# Nanobody design against ubiquitin-related modifier 1

The target is ubiquitin-related modifier 1 from leotiomyceta.

Target sequence: MHQVETVSAAPASLGSSDQDNATQQAPSLNIVVEFSGGLEMLFADRRRLQLTVPKSDDRGKPLTIAALIDHLCQHEMNDGRKDLFVLDGHLRPGILVLINDADWELEGEEAYEVQSGDNVLFVSTLHGG

Starting nanobody (VHH), numbered sequentially along the chain: QVQLVESGGGLVQPGGSLRLSCAASGFTFTEYNSSWVRQAPGEGFEWVSSINVDGIVLDGDSAKGRFTTSRDDAKNTLYLQMSNLQPEDTGVYYCATVPASPSRRNSTSWGQGTQVTVSS

A model of the two together, with the target as the first chain:
């Protein structure tokens, strides 16, 4: 079966729901993630990803930047050099992070709770490009 | 304590040149990854270029062939030499630094930005 999230991800437009009874589907966020400074090579040279991700995990914990980073490593990264992005369970030092054009330090870093419509930019200085 | 000050922006005609400077105090560039980032009116940030602790430069698409990033360690200053400027290069240019050490202290520092306007 296709991860037919395409079918699951657009429930309100399936031709029957006018009240968008999203109670039948897990809430999701629509966000943009951008990679620059060579990081894009870990992601098949994709510089800009439009993602639909769960708003919370199975335990009801909200999607944080930390969880987003894990999602990126598990589902979007197609290069085995994970340590160029994540080191010891945290974002590798030397990577600049902007959340909606604000330094992530002002937003709570890995603990920031991601919102629909967010734009998250990661910048590094990886060689190879 | 840590401070970055950009300068060198201004109004220039298409095809012109500018050199932006980013003077640092409270730290040395040789311990940080540094980037030039710009923001055009009404748009998000665009990465321009980066220079790492070893002085290795990576250029974004907008910079290749036209902009040169360099660092003068004796003056503790980062430079962006821009040439052949076009109207789409208009925006506020920022320098930003992130510690490159294995420590998890992720203290990004930003300058105030310097305006570059390319217009006839």
């Amino acid at each position: 079966m296709h991860q037919v999230e395409t079918v699951s991800a657009a429930p309100a437009s399936l031709g029957s729901s006018d009240q968008d009874n999203a109670t039948q589907q897990a809430p999701s966020l629509n966000i943009v993630v951008e990679f620059s400074g060579g990081l894009e090579m870990l992601f098949a040279d994709r510089r800009r990803l439009q993602l639909t991700v769960p708003k919370s995990d199975d335990r009801g914990k909200p999607l944080t930047i930390a969880a987003l980073i894990d999602h990126l490593c598990q589902h979007e990264m197609n290069d085995g050099r994970k340590d160029l992005f994540v080191l010891d369970g945290h974002l590798r030092p030397g990577i600049l992070v902007l959340i909606n054009d604000a330094d992530w330090e002002l937003e709570g870093e890995e603990a920031y709770e991601v919102q629909s419509g967010d734009n998250v930019l990661f910048v590094s200085t990886l060689h190879g490009g | 304590q840590v401070q970055l000050v950009e300068s060198g922006g201004g109004l220039v005609q298409p095809g012109g040149s500018l050199r932006l400077s980013c003077a640092a105090s409270g730290f040395t560039f040789t311990e940080y990854n540094s980037s030039w980032v710009r923001q055009a009116p009404g748009e998000g940030f665009e990465w321009v270029s980066s220079i790492n602790v070893d002085g290795i430069v990576l250029d974004g698409d907008s910079a290749k062939g036209r902009f040169t990033t360099s660092r003068d360690d004796a003056k503790n200053t980062l430079y962006l030499q821009m040439s052949n400027l076009q109207p789409e290069d208009t925006g506020v240019y920022y320098c930003a630094t992130v510690p490159a050490s294995p420590s998890r202290r992720n203290s990004t520092s930003w300058g105030q930005g310097t305006q570059v306007t390319v217009s006839s």

All structures and outcomes are computed rather than measured, with each change in binding reflecting how a structure prediction model rates the variant's interface.

## 1. V98→R

The first round makes the edit V98→R in the binder's CDR3, and the calculation strongly disfavors it. In the parent, V98 rests against target G94, I95 and L96, whereas the arginine variant cannot be placed reliably on the target. This largely nonpolar patch probably suits a compact hydrocarbon side chain much better than a long, charged one.

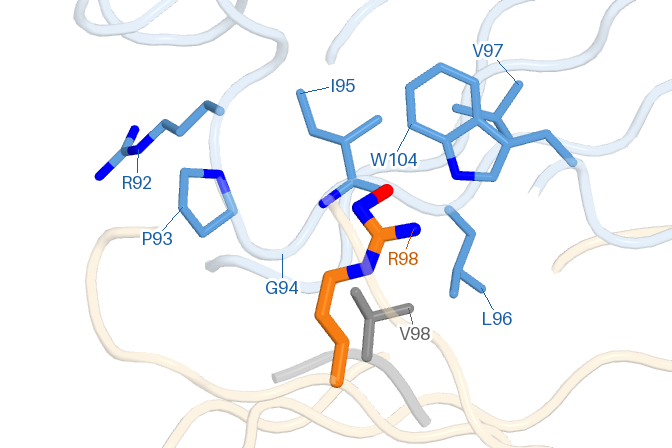
V98→R beside target R92 to V97 and W104, with the old side chain in gray, the new one in orange and target residues in blue. Each close-up shows one of several predicted models, with close polar atoms joined by dashes; the text counts only contacts that most of the models share.

## 2. S50→T/I51→F

The paired CDR2 edits S50→T/I51→F are predicted to be deleterious. In the parent, binder S50 lies against target T125, which binder I51 only grazes; with both enlarged, the binding geometry becomes uncertain. Crowding near T125 is a plausible cause, but neither edit can be blamed individually.

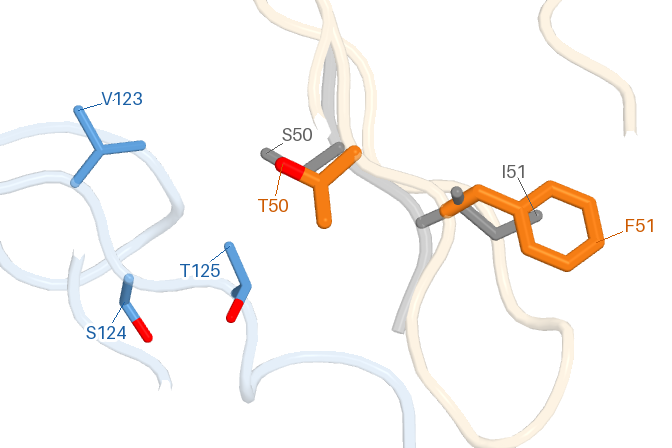
S50→T/I51→F with target V123, S124 and T125.

## 3. L58→R

L58→R, also in CDR2, is predicted to be neutral. Leucine contacts target T125 and L126, while arginine lies against H127 instead. Elsewhere, binder N33 and S107 gain hydrogen bonds to the target's T125 backbone and E105, respectively. Binder V98 trades target I95 for T125, and binder P99 loses its backbone hydrogen bond to target G94. These changes appear to cancel, and the parent is retained.

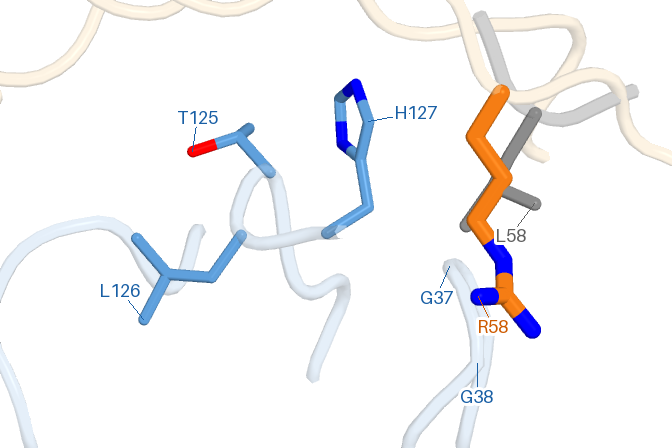
L58→R with target G37, G38, T125, L126 and H127.

## 4. P99→I

The CDR3 edit P99→I leaves predicted binding about the same. Proline forms a backbone hydrogen bond with target G94, but isoleucine makes no lasting contact, and binder T108 also leaves target D103. In possible compensation, binder N52 meets target H127, while binder N106 touches target P93 and bonds to the R92 backbone. The edit is not kept.

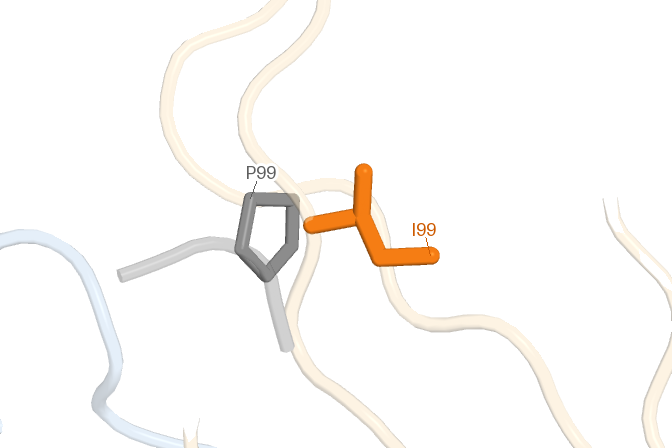
P99→I, with no target residue close enough to be drawn.

## 5. N33→L

For N33→L in CDR1, the predicted effect is negative. The parent's asparagine hydrogen-bonds to target T125 and the backbone of G94, linking two target loops. Leucine is similar in size, but its side chain cannot form such bonds, which may explain why the model finds no dependable arrangement for this complex.

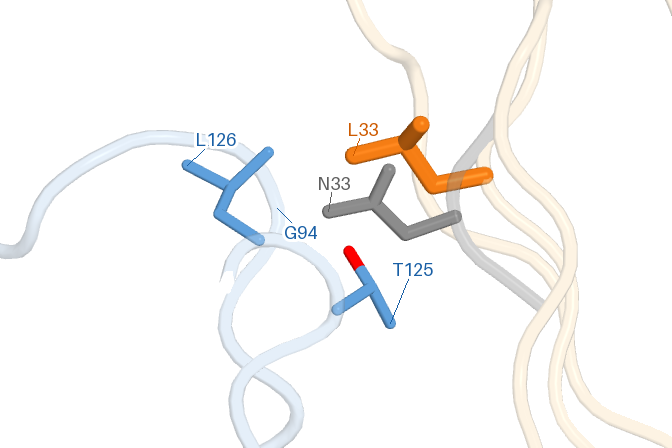
N33→L with target G94, T125 and L126.

## 6. A100→I/S101→E

Together, A100→I/S101→E in CDR3 bring neither a predicted gain nor a loss. Before and after, binder residue 100 only brushes target P93 and G94, and residue 101 only brushes P93. The added bulk and charge seem to find no partner at this margin of the interface, so the starting design remains the parent.

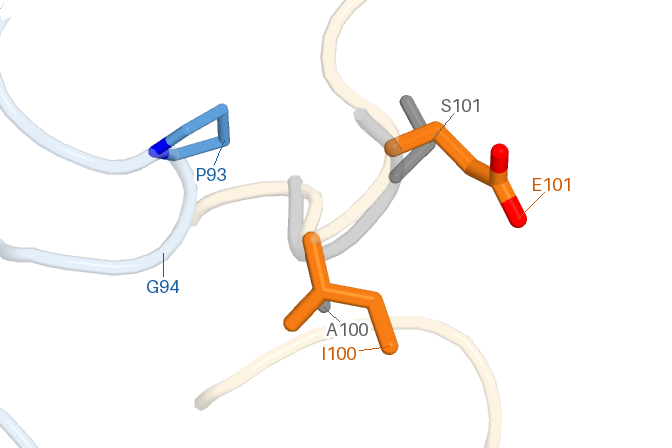
A100→I/S101→E with target P93 and G94.

## 7. S50→P

S50→P in CDR2 produces a large predicted loss. Where serine sits against target T125, proline leaves the complex without a well-defined orientation. Its ring adds bulk, removes the backbone NH and restricts the chain, any of which could disturb a closely fitted site.

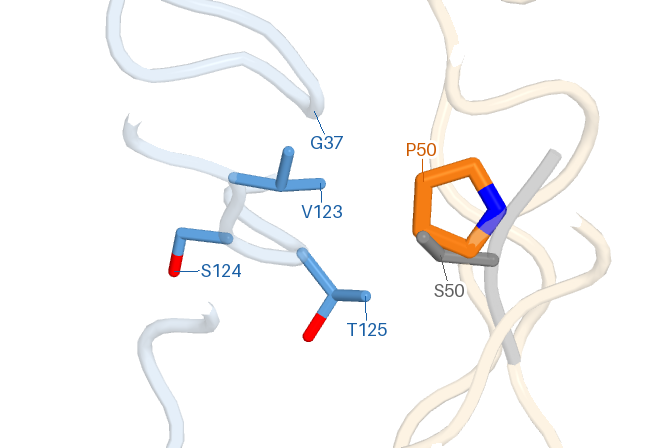
S50→P laid onto the parent's pose, with target G37, V123, S124 and T125.

## 8. P99→S

The calculation favors P99→S in CDR3, and this variant becomes the parent. Serine preserves the backbone hydrogen bond to target G94. Further along the loop, binder N106 gains hydrogen bonds to the backbones of target R92 and I95, and binder T108 gains one to target D103. A small, flexible residue may let the loop settle while keeping the G94 bond, which isoleucine loses in round 4.

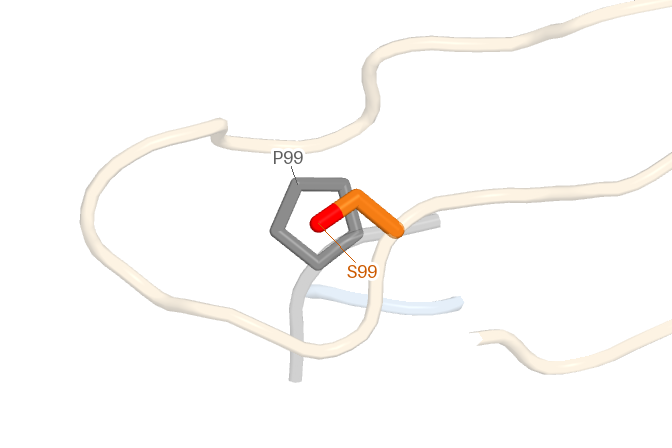
P99→S, with no target residue near enough to appear.

## 9. A100→P/N106→H

The CDR3 pair A100→P/N106→H is superior by the score and is carried forward. Binder P100, like the alanine, only skims target P93 and G94. Binder H106 keeps the contact with target W104, but exchanges the asparagine's bonds to the R92 and I95 backbones for one to the L91 backbone, and also leans on L91.

The imidazole ring offers both a flat packing surface and hydrogen bonding, while proline may stiffen the loop. Either edit, or both, could account for the predicted gain.

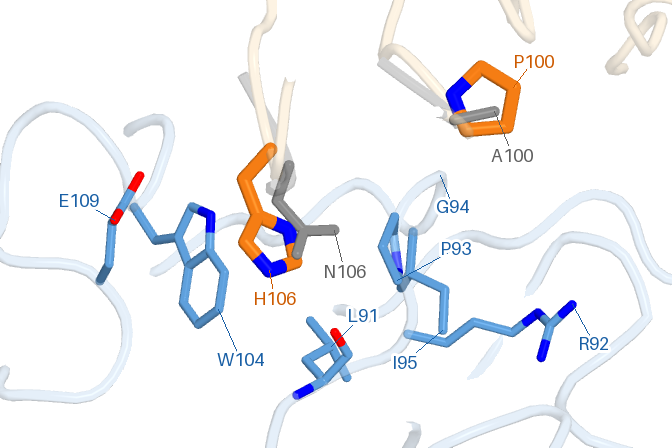
A100→P/N106→H with target L91 to I95, W104 and E109.

## 10. V53→T/I56→S

V53→T/I56→S in CDR2 is inferior by the score and is discarded. Binder residue 53 has no persistent target contact in either form, and residue 56 touches target H127 in both. The contacts therefore do not explain the result, although serine offers the histidine ring less nonpolar surface than isoleucine does.

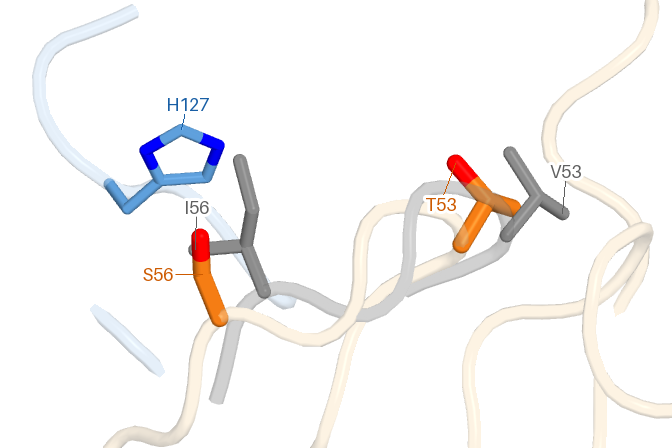
V53→T/I56→S with target H127.

## 11. S107→R

The calculation is indifferent to S107→R in CDR3. Arginine could in principle pair with target E105, yet it remains as marginal a contact as serine. Binder P102 gains a contact with target P93, without evident benefit, and the parent stands. A nearby opposite charge does not ensure a salt bridge.

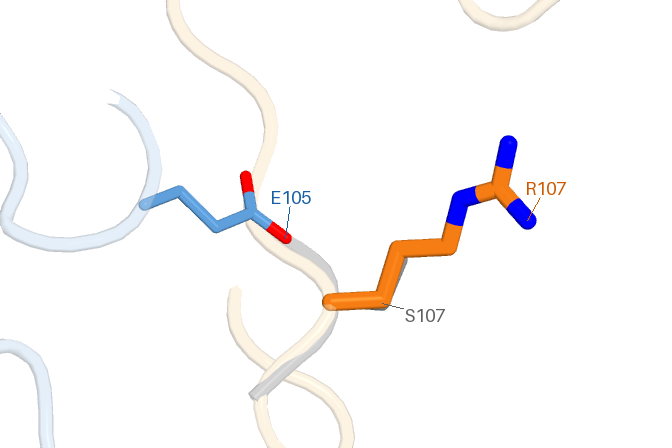
S107→R with target E105.

## 12. S34→H

S34→H in CDR1 is predicted to be beneficial and passes into the parent. Neither side chain engages the target consistently, so the effect is probably indirect. The neighboring binder residue N33 moves its backbone-directed hydrogen bond from target G94 to T125, framework Q39 bonds to target D101, and binder I56 reaches target G128. Binder T108, however, loses hydrogen bonds to target D103 and E105. Histidine may adjust how the nanobody sits, though the contacts do not show why the exchange is favorable.

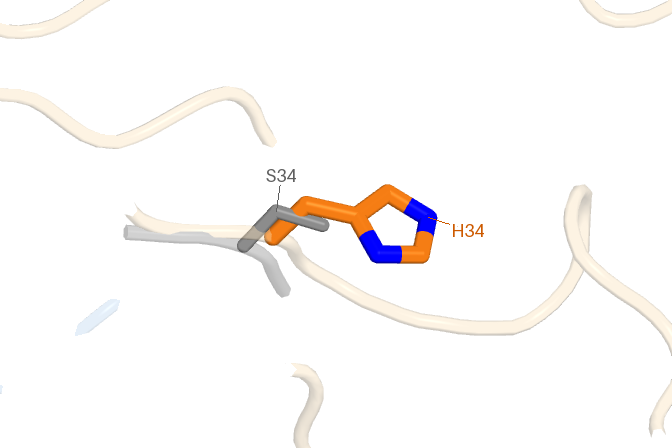
S34→H, with no target residue within drawing range.

## 13. N52→S

A predicted loss follows N52→S in CDR2, and the edit is dropped. Asparagine lightly touches target T125 and G128, whereas serine only grazes H127. Binder I56 also loses target G128, and binder L58 loses target G37. Despite its slight direct contact, asparagine may help hold CDR2 against the target's C-terminal tail.

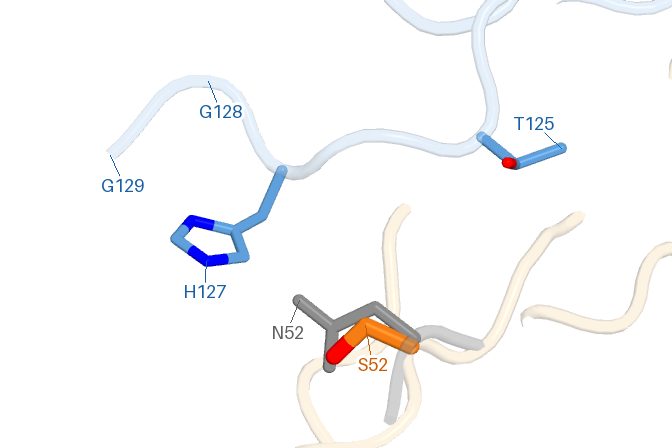
N52→S with target T125, H127, G128 and G129.

## 14. R104→Q/T108→Q

The predicted effect of R104→Q/T108→Q in CDR3 is positive, and both edits are kept. Binder residue 104 stays at the fringe of target P93. Binder T108 contacts only target L96 and D103, but Q108 extends to W104 and E105 as well. It hydrogen-bonds to D103 and the V97 backbone, and through its own backbone to E105.

Binder H106 also bonds to the target's I95 backbone, and binder W110 gains contact with target L96 while losing a hydrogen bond to D103; binder I56 leaves target G128. Glutamine's reach and amide group make position 108 the likelier source of the gain, but neither edit is tested alone.

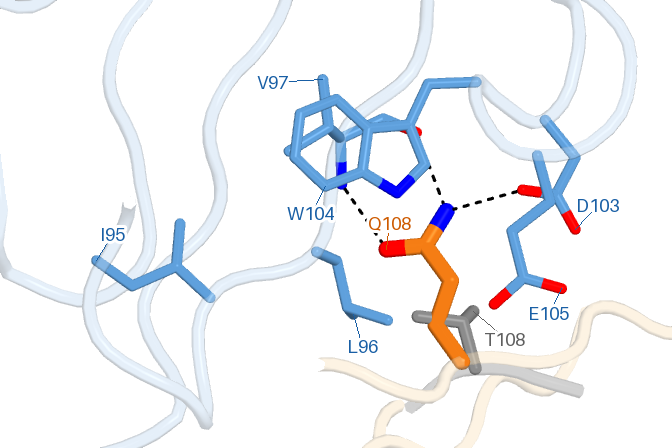
T108→Q with target I95, L96, V97, D103, W104 and E105.

## 15. V57→M

With V57→M in CDR2, the calculation registers no real change, and valine stays. Both residues make only glancing contact with target H127, suggesting that the longer methionine finds no additional surface to cover.

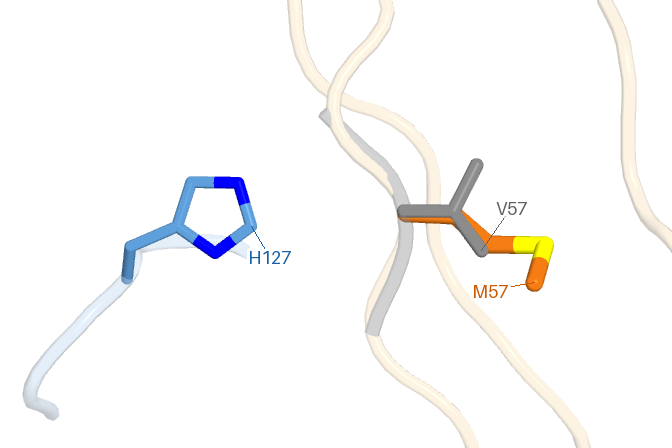
V57→M with target H127.

## 16. S50→R

The CDR2 edit S50→R is predicted to be strongly deleterious. In the current parent, binder S50 is only lightly in touch with target S124, T125 and H127, yet arginine leaves the model unable to settle on a complex. As in rounds 2 and 7, the result is consistent with a confined site that has little room for more than serine.

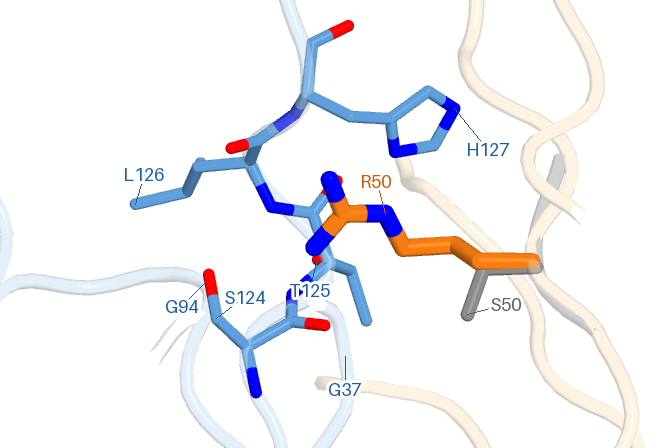
S50→R laid onto the parent's pose, with target G37, G94 and S124 to H127.

## 17. S101→H

S101→H in CDR3 is neutral by the score and is not adopted. Histidine, like serine and the glutamate of round 6, merely skirts target P93. This side chain appears to contribute little to the interface.

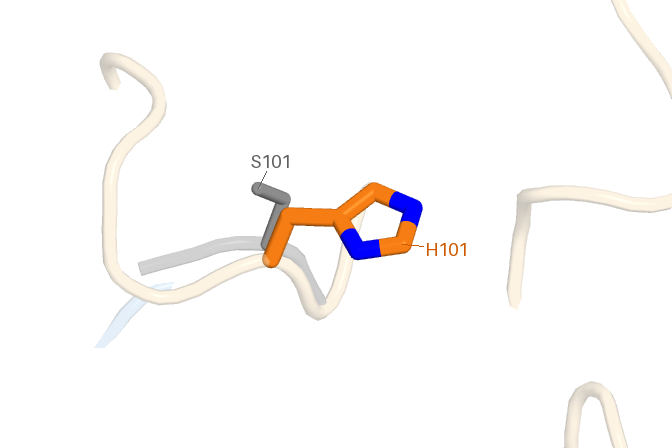
S101→H, with no target residue close enough to be shown.

## The final design and what the target favors

The best design is the product of round 14, carrying S34→H/P99→S/A100→P/R104→Q/N106→H/T108→Q. It is far superior to the start by the score, and its interface is predicted with confidence.

Final sequence: QVQLVESGGGLVQPGGSLRLSCAASGFTFTEYNHSWVRQAPGEGFEWVSSINVDGIVLDGDSAKGRFTTSRDDAKNTLYLQMSNLQPEDTGVYYCATVSPSPSQRHSQSWGQGTQVTVSS

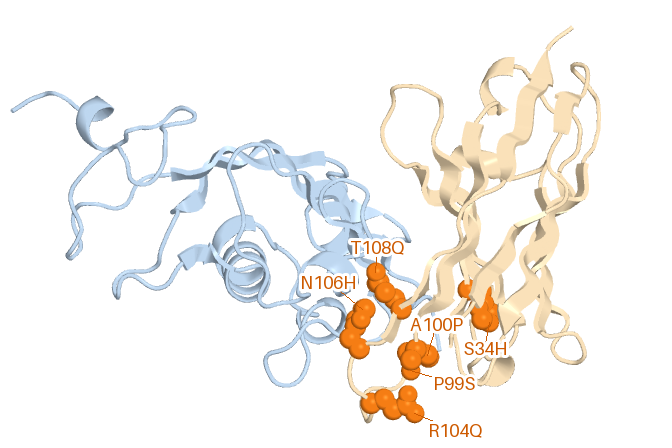
The final complex, with the target in pale blue, the binder in pale orange and side chains that differ from the start as orange spheres.

The predictions favor a nonpolar center. Binder A96, V98 and W110 cover target L96, binder F45 and W110 meet target L98, and binder W47 lies on target S36, G37 and V123. Of these binder positions only 98 is varied, and there compact valine is much preferred to arginine.

Around this center, the predictions favor uncharged hydrogen-bonding residues: binder N33 at target T125, Q39 at target D101, and a small serine at 99 whose backbone bonds to target G94. The favored pairs of edits supply histidine at binder 106, against target W104 and the I95 backbone, and glutamine at 108, spanning the target's V97 backbone and D103 to E105. Histidine at binder 34 seems to help indirectly.

Near the target's tail, the predictions favor keeping binder 50 small and retaining N52 and, less certainly, I56 against target H127. Added bulk or charge at the peripheral binder positions 57, 101 and 107 brings no predicted benefit. The edits to avoid are arginine at binder 98 or 50, proline at 50, leucine at 33 and serine at 52.